User: The target is the phosphopantetheine-binding protein from Angelakisella massiliensis.

Target sequence: MNPTADHRVMLEDICAIAARVCQAPEVAGQPDRNLYEDQLMDSLAFLQLLYTLEDRYGVEIYPTRLCQEDFASPRHIAALVERLRCQG

Starting minibinder sequence: SPALSREERRRLRRLRREAIIERFYEAEIAQLQAELERLERSGAPREEIEKARRRIERARQKYAELLEEAAQ

Predicted starting complex, target first:
């Protein structure tokens, strides 16, 4: 599998997940959109995101070990997921 | 972990998620209650006070739904 193609597919998937949990369809095409502007990422959206990412990518996410920058945009979220998958 | 059965891993995941949801709920409710208290002390319009109360109730409902989903 081409790692660059897999990363692009995951980023597109994460954009769609972020759009859904933030109730902001425009985010699906905006991998660099700041999710904390205009209150897109509230606490509920954040937990729904974590839950979805854990189930979709087989990772465990401990919010107390993360900072807001890890979730600043779909691209940051993708980097977080890749980091977690590599750590096992 | 490799030492745990599939059922044990599901149970631990559910308990972890419930604990996380409860911590977020408590933090959000505390923030919303503090805002309601601020509005009451400042003599804010009744409409603003009612809006703040509805935010608290909406938060309770949303977190109850999340907890129910995590239990599945």
């Amino acid at each position: 599998m081409n790692p660059t193609a897999d990363h692009r597919v995951m980023l597109e998937d994460i954009c769609a997940i972020a759009a859904r949990v933030c109730q902001a369809p425009e985010v699906a095409g905006q991998p660099d959109r700041n999710l904390y502007e205009d209150q897109l990422m509230d606490s509920l959206a954040f937990l729904q995101l974590l839950y979805t990412l854990e189930d979709r990518y087989g990772v465990e996410i401990y919010p107390t070990r993360l900072c807001q920058e890890d979730f600043a945009s779909p691209r940051h979220i993708a980097a977080l997921v890749e980091r977690l998958r590599c750590q096992g | 972990s490799p030492a745990l059965s599939r059922e044990e891993r599901r149970r631990l995941r559910r308990l972890r998620r419930e604990a996380i949801i409860e911590r977020f709920y408590e933090a959000e409710i505390a923030q919303l209650q503090a805002e309601l208290e601020r509005l009451e002390r400042s003599g804010a319009p009744r409409e603003e006070i009612e809006k703040a109360r509805r935010r608290i109730e909406r938060a309770r409902q949303k977190y109850a739904e999340l907890l129910e989903e995590a239990a599945q």

Model: All structures and outcomes here come from comparing computed predictions, not from measurements.

User: In the model, does the binder mutation E28N tighten or loosen the complex?

Model: It loosens the modelled complex. Glu28, on the binder's first helix, only grazes target Ser43, and Asn28 has no lasting contact. So small a change does not readily explain the loss. The starting design remains the parent sequence.

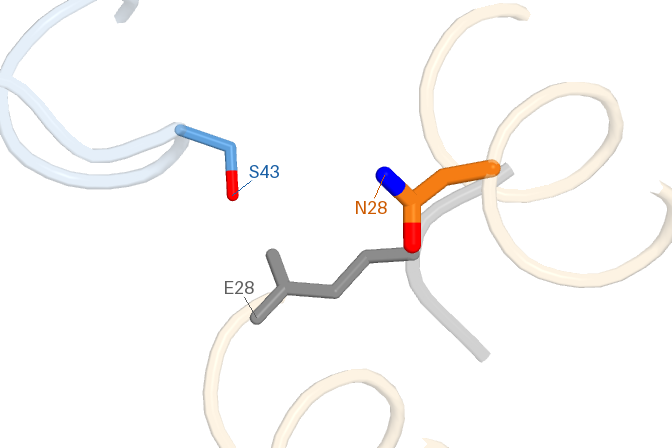
E28N near target Ser43, with the old side chain in gray, the new one in orange and target residues in blue. These views use one predicted model apiece and draw its polar contacts as dashes; a bond that most other predictions lack is treated as absent in the text.

User: If R17T were the only difference from the parent sequence, would binding remain the same?

Model: No, predicted binding falls sharply. Arg17, on the binder's first helix, rests against target Tyr51 and forms salt bridges with target Glu54 and Asp55. The mutant cannot be placed reliably on the target, probably because short, neutral threonine cannot pair with those acids.

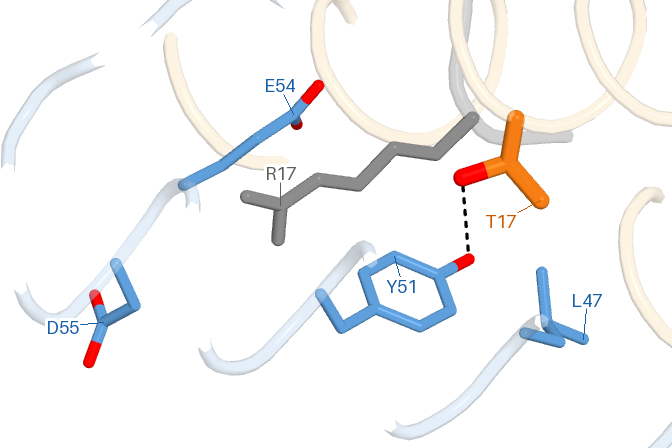
R17T with target Leu47, Tyr51, Glu54 and Asp55.

User: True or false: F24E together with R55K would cost the binder some binding.

Model: False; it gains predicted binding, and this mutant becomes the parent sequence. On the first helix, binder Phe24 touches target Phe46, Leu47 and Pro63, whereas Glu24 keeps only Leu47. Position 55, on the second helix, has no stable target contact as arginine or lysine.

The binder also shifts. Its Ile20 trades target Pro63 for Leu47, its Tyr25 meets target Leu44, and its Leu66 reaches target Gln48. Its Arg16 lets go of target Tyr62 and the Ile61 backbone. F24E seems the likelier cause, but neither mutation is tested alone.

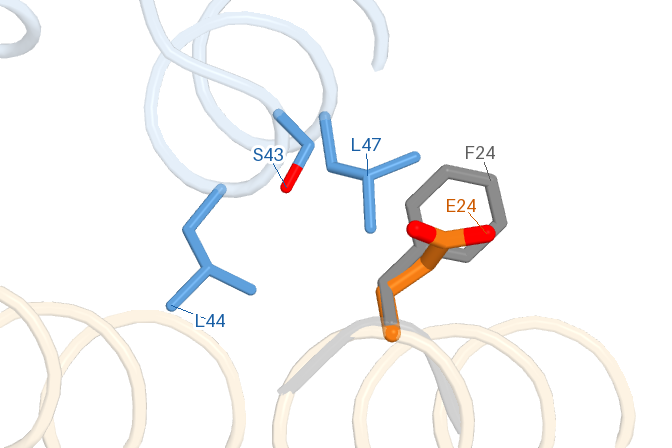
F24E with target Ser43, Leu44 and Leu47, the earlier binder overlaid on the mutant's pose.

User: Characterise the binding outcome of R17V.

Model: Predicted binding is severely impaired. Binder Arg17 still holds target Tyr51, Glu54 and Asp55 in the shifted pose, and with valine no convincing complex emerges. As with threonine, the missing length and positive charge are the likely reasons.

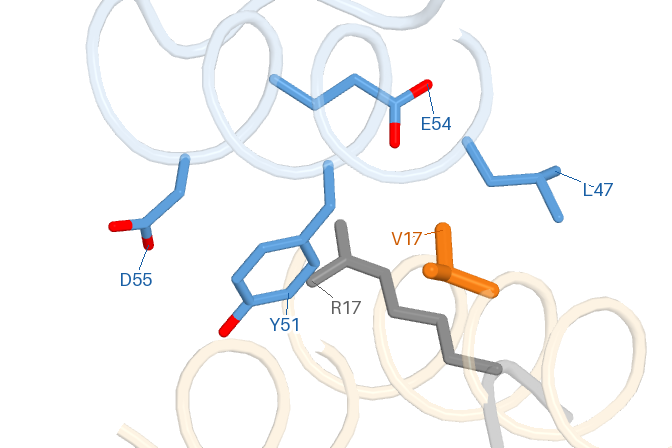
R17V beside target Tyr51, Glu54 and Asp55.

User: Is this binder improved by K62L?

Model: It appears not; predicted binding worsens greatly. Lys62, on the binder's second helix, lies against target Leu44, while the leucine mutant has no dependable placement. Leucine might seem a natural partner for another leucine, so the result suggests that lysine's reach or charged tip matters.

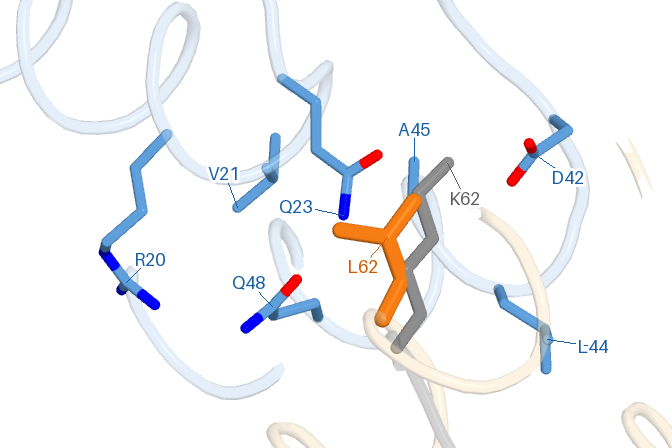
K62L overlaid on the parent pose, near target Val21, Asp42, Leu44 and Gln48.

User: Does E65S tighten or loosen the modelled complex?

Model: It loosens the modelled complex considerably. Glu65, on the binder's second helix, hydrogen-bonds to target Gln48, and with serine the binder's position becomes uncertain. Serine can form hydrogen bonds too, but may be too short to span this gap.

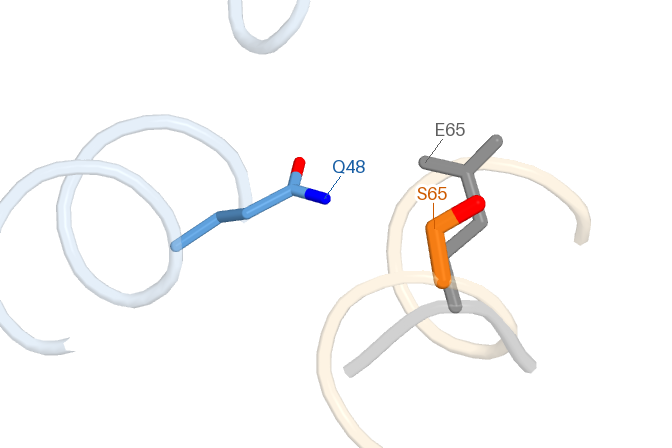
E65S overlaid on the parent pose, with target Gln48.

User: With K55Y as the only change, would binding stay the same?

Model: No, it is expected to drop steeply. Binder Lys55 has no persistent contact with the target, yet the tyrosine mutant yields no trustworthy complex. The contacts do not explain this result.

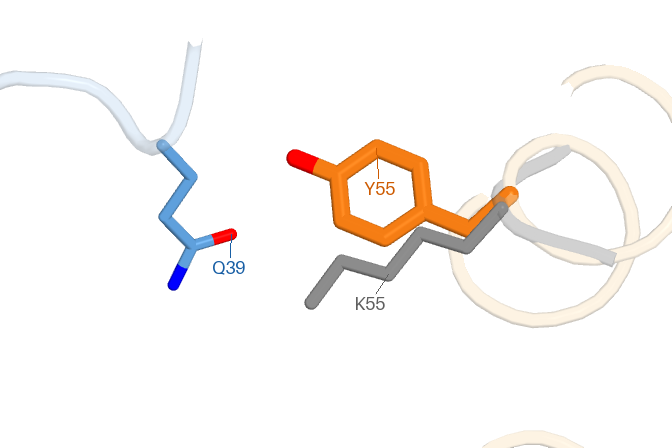
K55Y overlaid on the parent pose, with target Gln39.

User: True or false: I20T would cost the binder some binding.

Model: False; predicted binding increases, and I20T joins the parent sequence. On the binder's first helix, Ile20 and Thr20 both sit against target Leu47. Threonine keeps a branched shape while being smaller and more polar, which may suit this spot, though the unchanged contact offers no clear explanation.

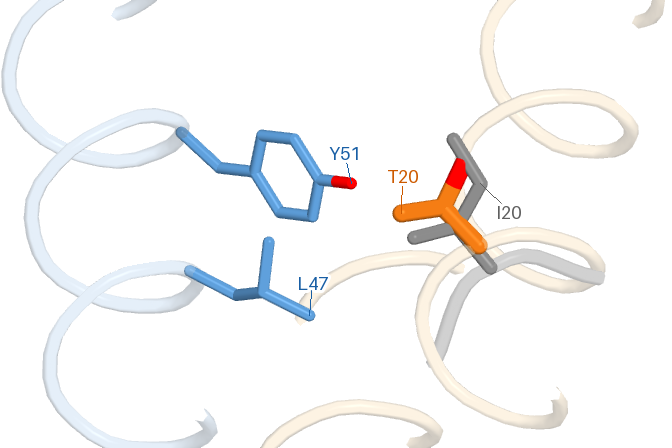
I20T beside target Leu47 and Tyr51.

User: Characterise the binding outcome of E24L combined with Y25E.

Model: Computed binding is badly impaired. In the parent sequence, binder Glu24 meets target Leu47 and binder Tyr25 meets target Leu44; the mutant has no reliable docking position. Replacing an aromatic ring with an acid beside a leucine could be costly, but either mutation might be responsible.

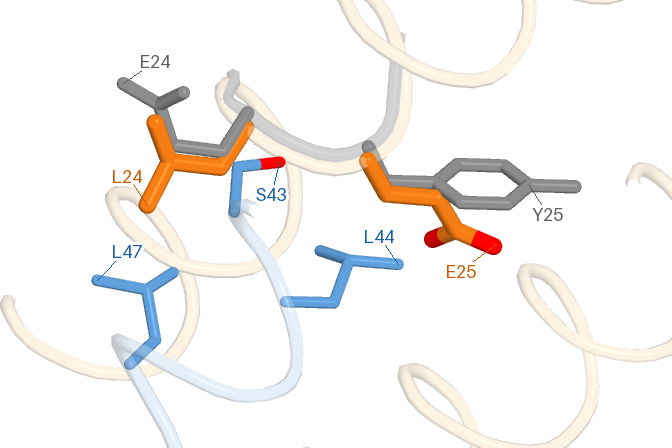
E24L and Y25E overlaid on the parent pose, with target Ser43, Leu44 and Leu47.

User: Is the binder improved by E28H?

Model: It appears so; predicted binding strengthens, and H28 is carried into the parent sequence as the new residue. By this stage, binder Glu28 hydrogen-bonds to target Ser43 but sits near the like charge of target Asp42. His28 instead nestles against target Asp42 and Leu44, although binder Arg58 loses its salt bridge to Asp42.

Histidine plausibly relieves repulsion while adding a ring for packing. Asparagine also removes the charge yet fares worse in the starting design, so neutrality alone may not suffice.

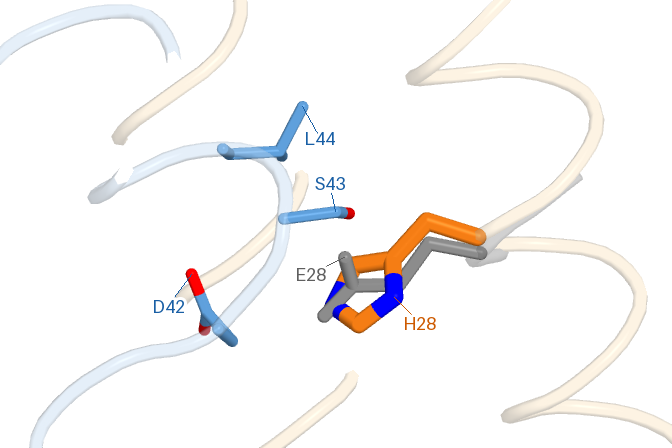
E28H with target Asp42, Ser43 and Leu44.

User: In the model, does A59W tighten or loosen the complex?

Model: It greatly loosens the modelled complex. Ala59, on the binder's second helix, just brushes target Leu44, and the tryptophan mutant settles into no credible arrangement. There is probably too little room for so large a ring.

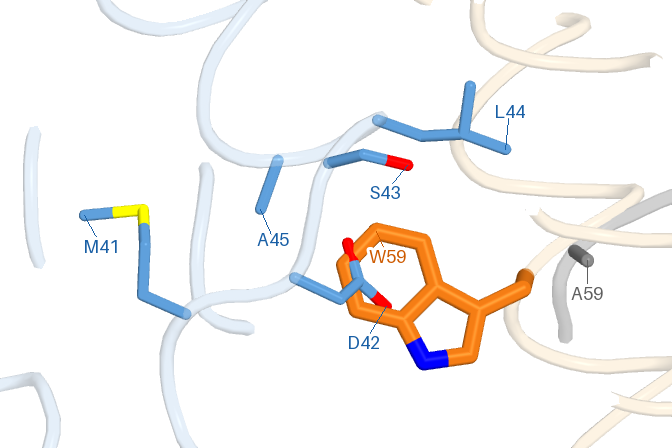
A59W overlaid on the parent pose, with target Met41 through Ala45.

User: If E24L alone distinguished the mutant from the parent sequence, would binding remain the same?

Model: No, predicted binding decreases markedly. Binder Leu24 touches target Leu47 just as Glu24 does, but binder Tyr25 loses target Leu44, and binder Lys62 loses a hydrogen bond to the backbone of target Val21. E24L is therefore harmful here without Y25E, apparently through effects elsewhere in the interface.

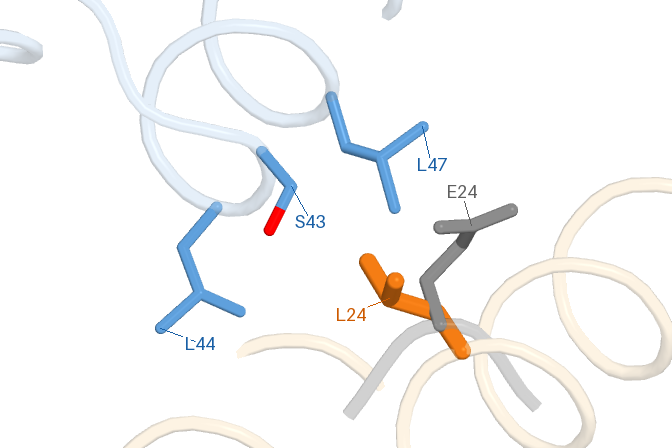
E24L beside target Ser43, Leu44 and Leu47.

User: True or false: E24Y would cost the binder some binding.

Model: True, much of the predicted binding is lost. Where binder Glu24 meets only target Leu47, Tyr24 also reaches Ser43 and Phe46, and the pose moves. Binder Arg16 gains target Tyr62 and binder Tyr63 gains target Leu44. However, binder Thr20 leaves target Leu47, and binder Tyr25 and His28 both leave Leu44.

Like the original phenylalanine, tyrosine reaches target Phe46, which suggests that a ring here encourages a less favorable seating of the helix.

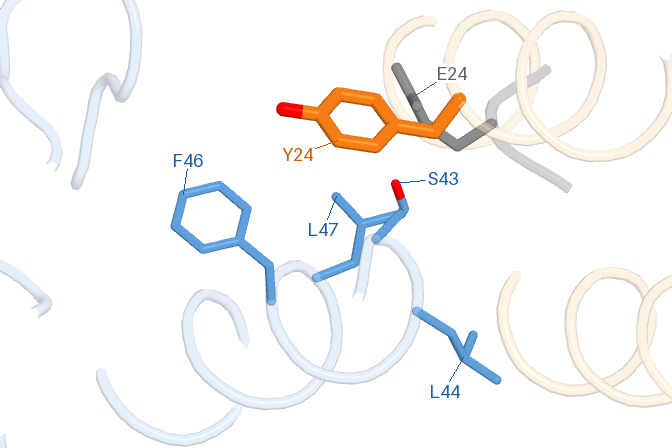
E24Y with target Ser43, Leu44, Phe46 and Leu47.

User: Characterise the binding outcome of A59R.

Model: Modelled binding is heavily impaired. Binder Arg59 turns alanine's light touch on target Leu44 into real packing and adds a salt bridge to target Asp42. Meanwhile, binder Tyr25 and His28 lose Leu44, and binder Leu66 loses target Leu47. Together with A59W, this suggests that bulk here crowds out more useful contacts.

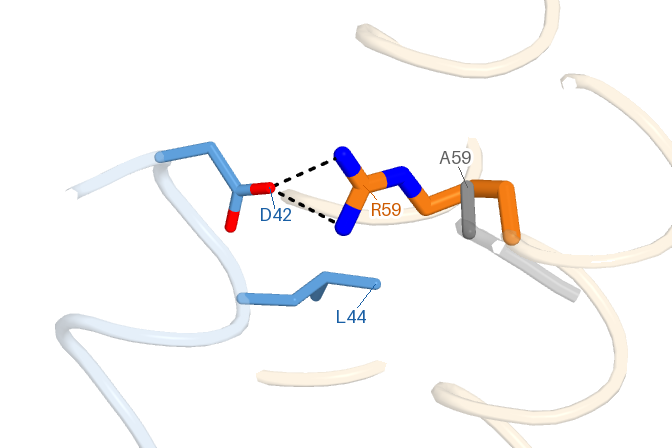
A59R beside target Asp42 and Leu44.

User: Is the binder improved by I21D plus H28Y?

Model: It appears not; predicted binding is far worse, with no well-defined complex. In the parent sequence, binder Ile21 leans on target Tyr51, and binder His28 on target Asp42 and Leu44. Aspartate puts a charge at a hydrophobic contact and tyrosine may be too large, but their effects cannot be separated.

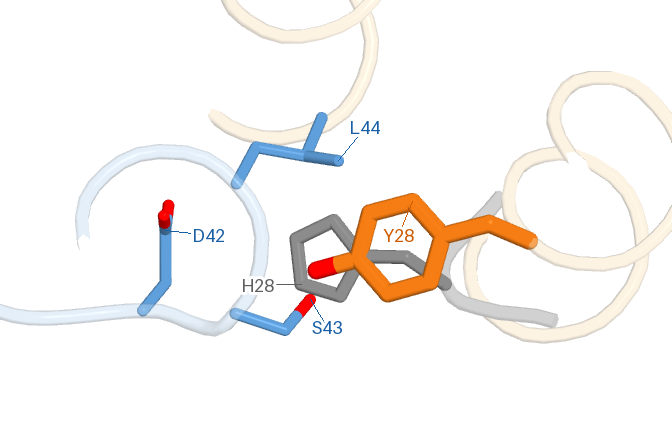
H28Y overlaid on the parent pose, with target Asp42, Ser43 and Leu44.

User: In the current parent sequence, does K62L tighten or loosen the complex?

Model: Again it loosens the modelled complex drastically. Binder Lys62 now lies along target Leu44 and Gln48, hydrogen-bonding to Gln48 and the backbone of target Val21. The mutant's placement is unresolved, consistent with leucine's side chain being unable to make either bond.

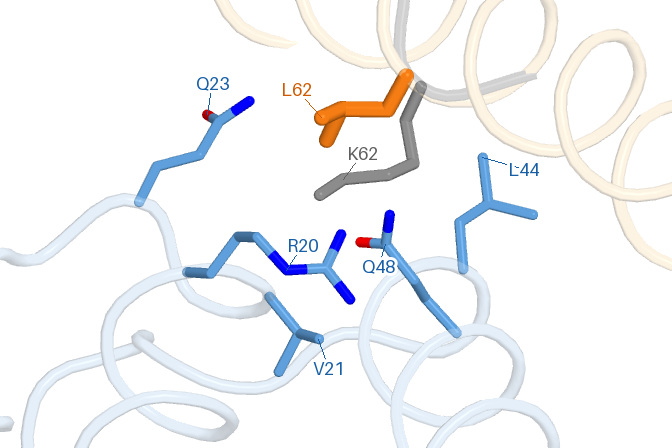
K62L overlaid on the parent pose, with target Val21, Leu44 and Gln48.

User: If I21M and E65L were the only differences, would binding remain the same?

Model: No, expected binding falls a long way, and no reliable pose is found. Binder Ile21 contacts target Tyr51, while binder Glu65 now only skims target Gln48. Flexible methionine may fit the ring less well, or leucine may be ill suited beside a polar glutamine; the pair leaves this open.

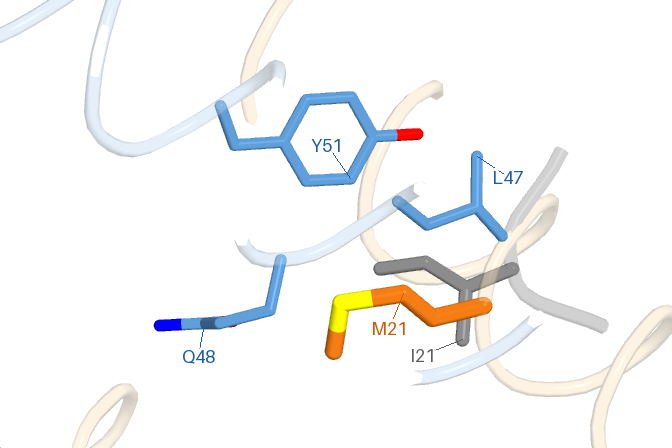
I21M with target Leu47, Gln48 and Tyr51.

User: True or false: R58K would cost the binder some binding.

Model: False; predicted binding is about the same. At position 58 on the binder's second helix, arginine and lysine both make only glancing contact with target Gln23, so this charge-preserving swap probably disturbs little. The parent sequence keeps Arg58.

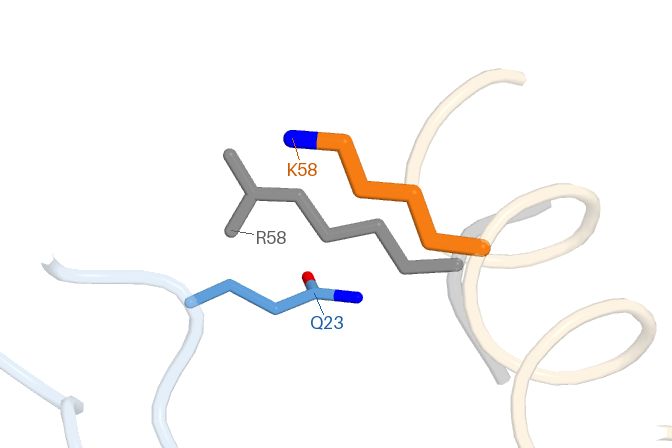
R58K beside target Gln23.

User: Which design is best overall?

Model: It carries F24E, R55K, I20T and E28H, and is predicted to bind far better than the start, with a confidently modelled interface.

Final sequence: SPALSREERRRLRRLRREATIEREYEAHIAQLQAELERLERSGAPREEIEKARRKIERARQKYAELLEEAAQ

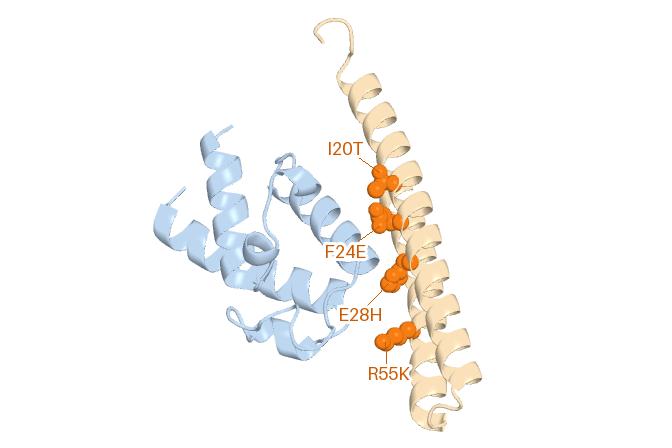
The whole final complex, with the target pale blue, the binder pale orange and side chains that differ from the start as orange spheres.

User: What does this target want from a binder?

Model: The predictions favor covering target Leu44, Leu47 and Tyr51, with polar anchors on either side. On the binder's first helix, they favor long, positive Arg17 against target Tyr51, Glu54 and Asp55, with hydrophobic Ile21 also on Tyr51. Small Thr20 and polar Glu24 meet target Leu47, while the rings of Tyr25 and His28 cover target Leu44, the histidine also touching target Asp42.

On the second helix, they favor Lys62, whose long chain and amine engage target Leu44, Gln48 and the Val21 backbone. Binder Leu66 supplies hydrophobic packing on both target leucines, and binder Glu69 pairs with target Arg20 and hydrogen-bonds to Gln48, though neither position is tested by mutation.

In the binder, the predictions argue against short neutral residues at 17, leucine or aromatic rings at 24, bulk at 59 and leucine at 62. They also disfavor asparagine at 28, tyrosine at 55, serine at 65 and probably an acid beside target Asp42. Above all, they favor preserving the shared packing around target Leu44 and Leu47 over giving any one side chain more contacts.